# Single changes to a nanobody against a Stage 0 sporulation protein A homolog

The target is the Stage 0 sporulation protein A homolog from Eubacteriales.

Target sequence: MRILIAEDDYVNRRFLFKFFSQYGDCDMVVNGEEAVQAFMFSVEEKDPYDVVCLDIMMPKLDGLKALKMINSIEKEKQITYENLSKKFVITALDNAKDVQNAFELGCEVYVTKPINTDKLIEVMKKLNLDIDDKK

Starting nanobody (VHH), numbered sequentially along the chain: EVQLVESGGGLVQPGGSLRLSCAASGFTFSSNPMSWVRQAPGKGLEWIGRISSSGSTLYNPSLKSLVTISRDNSKNTLYLQMNSLRAEDTATYYCATSEFGPPFTEGLDYWGQGTTVTVSS

All structures and outcomes here are computed predictions, not measurements, and real binding may differ.

## F104Y

F104Y, in the binder's CDR3, weakens predicted binding relative to the starting design. Phe104 lies against Glu34, Gln37, Ala38 and Phe41 on a target helix. Tyrosine adds only a hydroxyl, yet the variant has no reliable modelled pose, so the contacts cannot explain the loss. The starting design remains the running best.

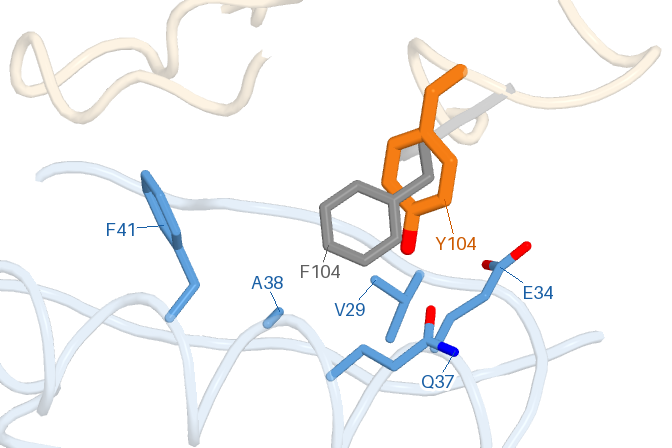
F104Y, with the old side chain in gray, the new one in orange and target Val29, Glu34, Gln37, Ala38 and Phe41 in blue. These views use one predicted model apiece and draw its polar contacts as dashes; the text counts only contacts that most of the models share.

## P102G

Computed binding goes up with P102G, also in CDR3, and the change is carried forward. Proline and glycine alike only graze target Met28, so no new contact accounts for the gain. Removing the proline ring frees the backbone, which may let the loop settle more comfortably along the target strand.

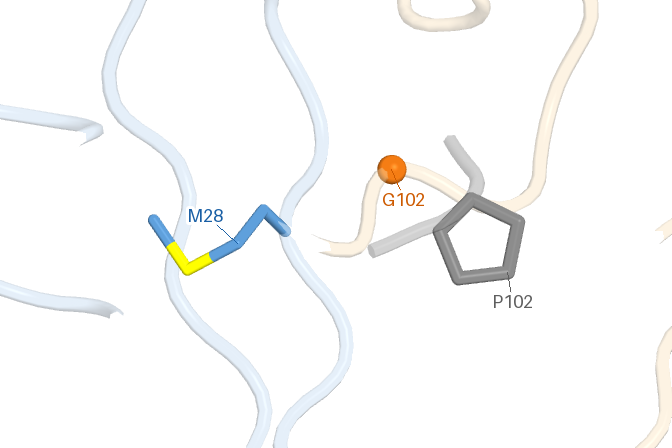
P102G beside target Met28.

## F100R

The CDR3 change F100R brings a large predicted loss and is discarded. In the running best, Phe100 rests against Tyr10, Arg14 and Phe17 of a target helix, whereas the arginine variant cannot be placed with confidence. With target Arg13 and Arg14 on that helix, an added positive charge is plausibly repelled.

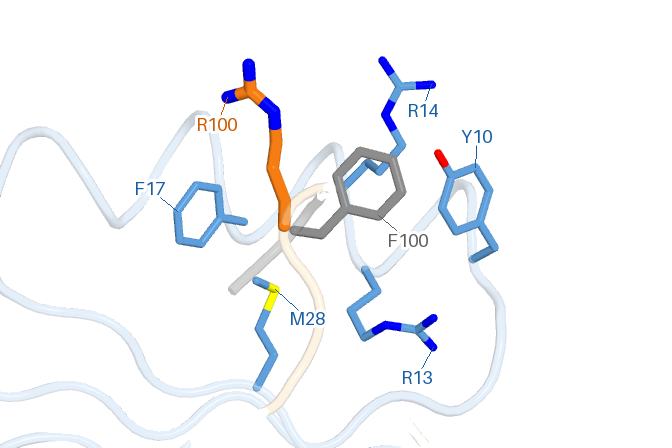
F100R with target Tyr10, Arg13, Arg14, Phe17 and Met28.

## R50Y

With R50Y in CDR2, the nanobody is predicted to bind more weakly. Arg50 forms a salt bridge with target Asp27, although it also sits near the like charge of target Arg2. Tyrosine lies against Asp27 and hydrogen bonds to it instead.

Elsewhere, binder Ser56 gains a hydrogen bond to target Asp25 and binder Phe100 reaches target Met28, while binder Ser52 and Pro103 lose their packing against target Asp25 and Asp27, respectively. A neutral hydrogen bond seems a poor substitute for the charge pair, and Arg50 is retained.

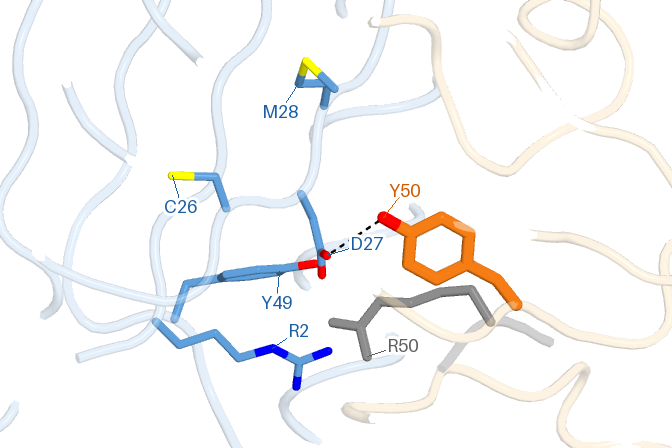
R50Y with target Arg2, Cys26, Asp27, Met28 and Tyr49.

## F104P

Predicted binding is much weaker with F104P. In the running best, the Phe104 ring spans target Val29, Glu34, Gln37, Ala38 and Phe41, and no dependable pose emerges with proline. Proline probably covers too little of this surface and may also distort CDR3, so phenylalanine stays.

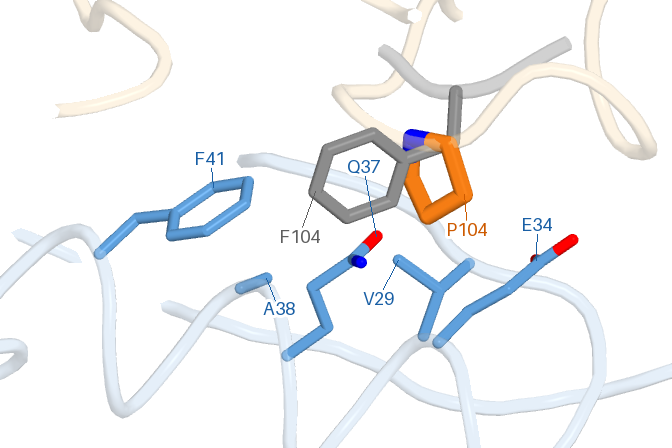
F104P facing target Val29, Glu34, Gln37, Ala38 and Phe41.

## G102D

G102D lowers computed binding and is not kept. Gly102 makes only glancing contact with target Met28, and the placement of the aspartate variant is uncertain. Aspartate may restrict the loop or bring negative charge too near target Glu34, but neither explanation can be checked without a pose.

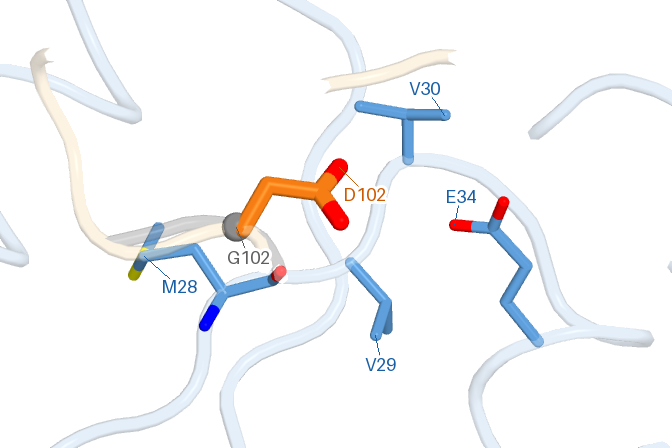
G102D near target Met28, Val29, Val30 and Glu34.

## G101L

At the neighbouring CDR3 position, G101L sends computed binding sharply down. Gly101 shares a backbone hydrogen bond with target Met28, while the leucine variant lacks a trustworthy pose. Backbone pairing requires a close approach, which a bulky side chain would probably obstruct. The running best keeps Gly101.

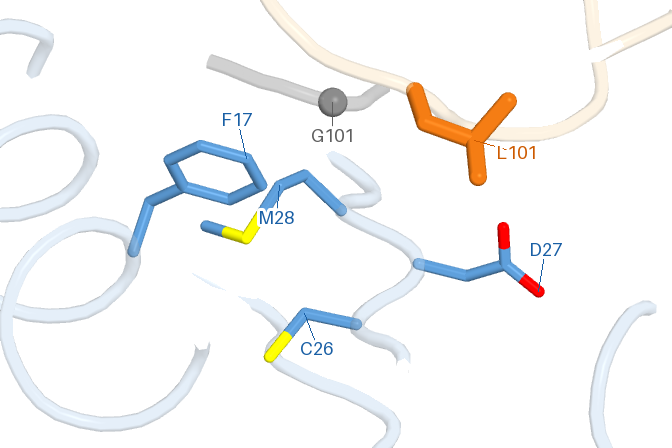
G101L with target Phe17, Cys26, Asp27 and Met28.

## Y59R

Y59R, in CDR2, produces a large predicted gain and joins P102G in the running best. Tyr59 only brushes target Phe41 and Glu45, whereas Arg59 forms a salt bridge with Glu45 and also hydrogen bonds to it through the binder's backbone.

Binder Lys64, in the framework, gives up its own packing and salt bridge with Glu45 and bonds to the backbone of target Glu44. Binder Arg50 is also no longer close to target Arg2. The gain likely reflects a long, positive side chain well matched to this acidic end of the helix, perhaps helped by these rearrangements.

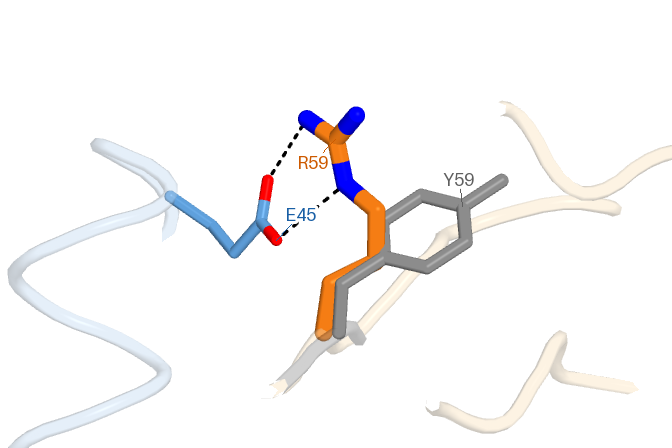
Y59R beside target Glu45.

## F104R

The F104R variant is predicted to bind far more weakly than the running best and is dropped. Arginine makes a salt bridge with target Glu34 but forfeits the ring's packing across target Val29, Glu34, Gln37, Ala38 and Phe41.

The loop also adjusts: binder Phe100 meets target Met28, binder Pro103 meets target Ala38, and the backbone bond to Met28 passes from binder Gly102 to Gly101. A charge pair apparently cannot replace broad aromatic coverage at this site.

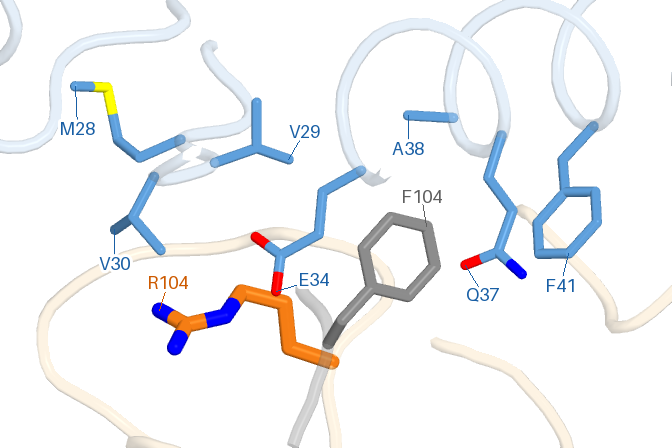
F104R with target Met28, Val29, Val30, Glu34, Gln37, Ala38 and Phe41.

## S52R

S52R, in CDR2, leaves predicted binding about the same. Ser52 touches target Asp25 and hydrogen bonds to it. Arginine forms salt bridges with target Asp25, Asp27 and Asp47, but it also lies against the positively charged target Arg2.

Hydrogen bonds from binder Ser54 to Asp25 and from binder Ser56 to Asp47 disappear as well. These costs seem to cancel the new attractions, and the running best keeps Ser52.

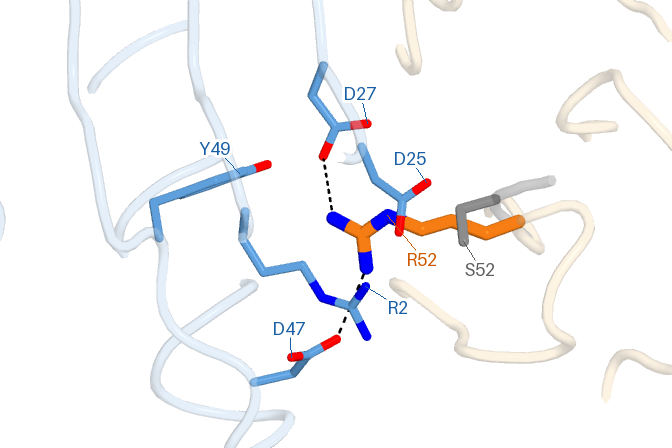
S52R among target Arg2, Asp25, Asp27, Asp47 and Tyr49.

## R59K

A predicted loss follows R59K, so Arg59 stays. Lysine preserves the backbone hydrogen bond to target Glu45 but not the salt bridge. In addition, binder Arg50 is again near target Arg2, binder Pro103 gains contact with target Val29, and binder Gly102 loses its backbone bond to target Met28. Positive charge alone appears insufficient, perhaps because engaging Glu45 takes the longer reach and broader head group of arginine.

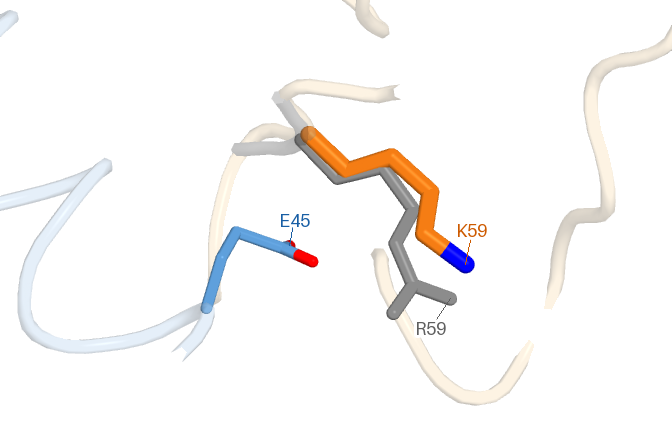
R59K beside target Glu45.

## P103I

Predicted binding is stronger with the CDR3 change P103I, making Y59R+P102G+P103I the running best. Pro103 only skims target Asp27, Met28 and Val29. Isoleucine packs against Asp27 and Val29 and forms a backbone hydrogen bond with Met28, while the loop's existing bond to Met28 moves from binder Gly102 to Gly101.

Unlike proline, isoleucine has an amide hydrogen to donate, and its β-branched side chain favors an extended backbone. Both properties probably help CDR3 pair with the target strand.

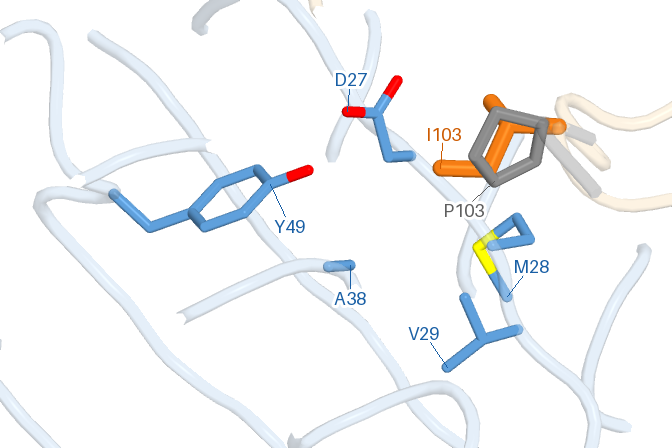
P103I with target Asp27, Met28, Val29, Ala38 and Tyr49.

## E106Y

Computed binding is essentially unchanged by E106Y in CDR3, and the change is not adopted. Glu106 hydrogen bonds to target Asn31 and forms a salt bridge with target Lys60, but sits near the like charge of target Glu34. Tyrosine makes no consistent contact with the target. The glutamate's attractions and repulsion may roughly balance, so that losing them together costs little.

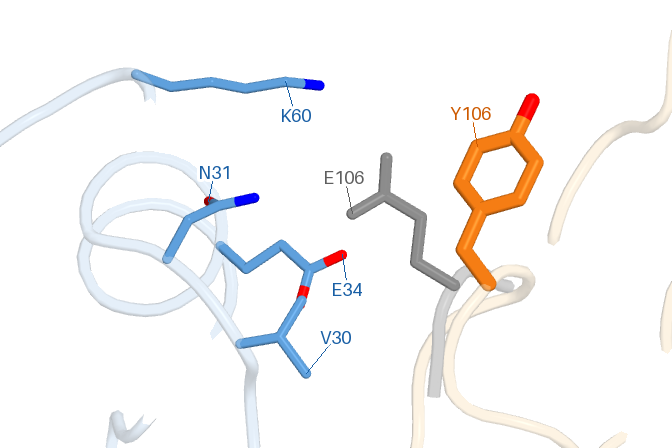
E106Y near target Val30, Asn31, Glu34 and Lys60.

## F104Y on Y59R+P102G+P103I

In this background, F104Y gives neither a clear predicted gain nor a loss, and Phe104 is retained. Tyrosine keeps the contacts with target Val29, Glu34, Gln37 and Ala38, and trades packing against target Phe41 for a hydrogen bond to the Ala38 backbone.

The same change weakens predicted binding in the starting design. The altered CDR3 may accommodate the hydroxyl better, although no variant isolates which intervening change is responsible.

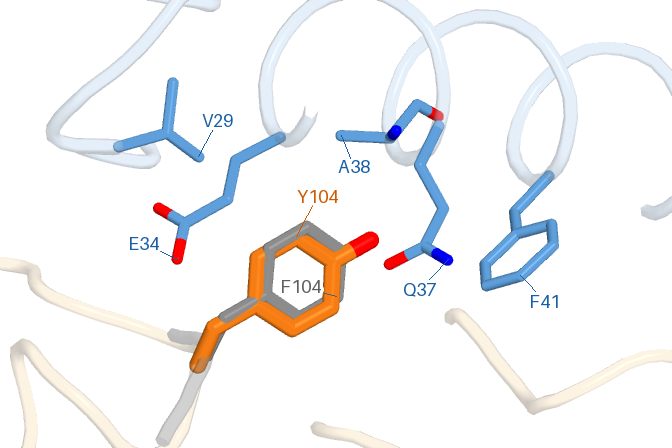
F104Y facing target Val29, Glu34, Gln37, Ala38 and Phe41.

## I103Y

I103Y makes predicted binding much weaker, leaving Ile103 in place. Tyrosine still lies against target Asp27 and Val29, and it adds contact with target Ala38 and a hydrogen bond to target Tyr49. However, the backbone bond from position 103 to target Met28 is lost, as is the contact between binder Phe100 and target Lys18. The larger ring may push the loop off the strand, at a cost that its extra side-chain contacts do not repay.

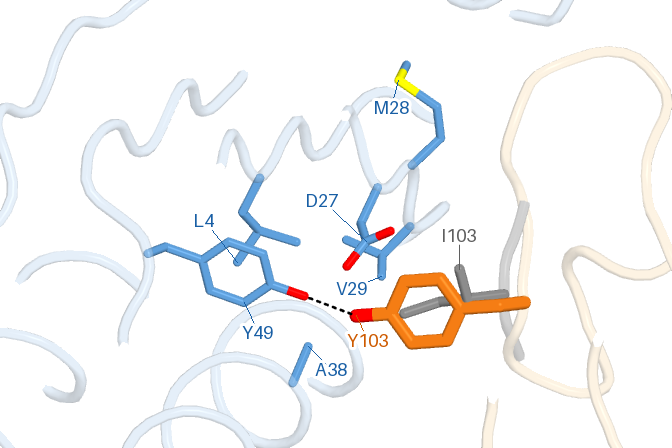
I103Y with target Leu4, Asp27, Met28, Val29, Ala38 and Tyr49.

## F100G

With F100G, the nanobody is predicted to bind more tightly, and this variant becomes the running best. Phe100 rests against target Tyr10, Arg14, Phe17 and Lys18, whereas glycine makes only faint contact with that helix and with target Met28. Elsewhere, binder Pro33 in CDR1 now packs against target Phe17, and binder Arg50 against target Asp27.

Removing the ring may let the rest of the nanobody sit closer. The result also suggests that the predicted loss with F100R stems from introducing arginine rather than from removing phenylalanine.

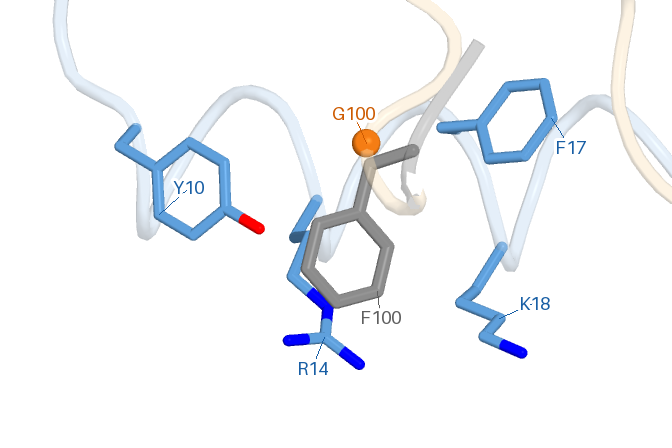
F100G with target Tyr10, Arg14, Phe17 and Lys18.

## Y59R+F100G+P102G+P103I

The best design overall is Y59R+F100G+P102G+P103I. Its predicted binding is much stronger than that of the starting design, and its interface is modelled with confidence.

Final sequence: EVQLVESGGGLVQPGGSLRLSCAASGFTFSSNPMSWVRQAPGKGLEWIGRISSSGSTLRNPSLKSLVTISRDNSKNTLYLQMNSLRAEDTATYYCATSEGGGIFTEGLDYWGQGTTVTVSS

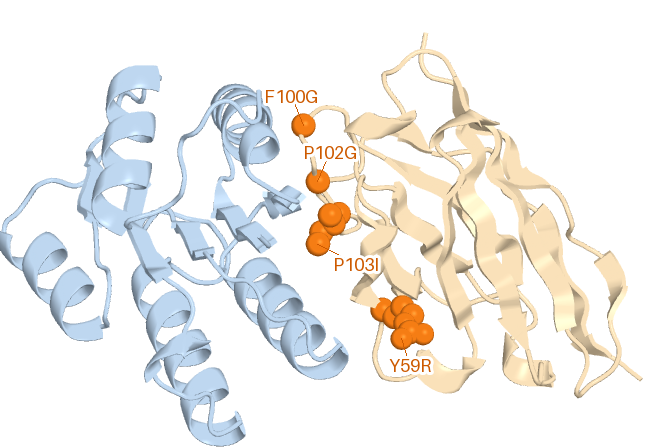
The whole final complex, with the target in pale blue, the binder in pale orange and the side chains that differ from the start as orange spheres.

The predictions favor a CDR3 that pairs backbone to backbone with target Met28, using glycines at binder positions 100 to 102 and isoleucine at 103. Binder position 104 calls for an aromatic ring over target Val29 and the helix from Glu34 to Phe41. Phenylalanine is the more dependable choice, since tolerance of tyrosine varies with the background.

In CDR2, they favor arginine at positions 50 and 59, paired with target Asp27 and Glu45, respectively. Binder serines 52, 54 and 56 supply hydrogen bonds around target Arg2, Asp25 and Asp47. Binder Trp47, Leu58 and Pro61 surround target Phe41, although no variant tests them.

The predictions disfavor arginine at binder position 100 or 104, leucine at 101, aspartate at 102, proline at 102 to 104, tyrosine at 50 or 103, and lysine or tyrosine at 59. Extra salt bridges or larger side chains bring no predicted gain here when they displace backbone pairing, aromatic packing or existing hydrogen bonds.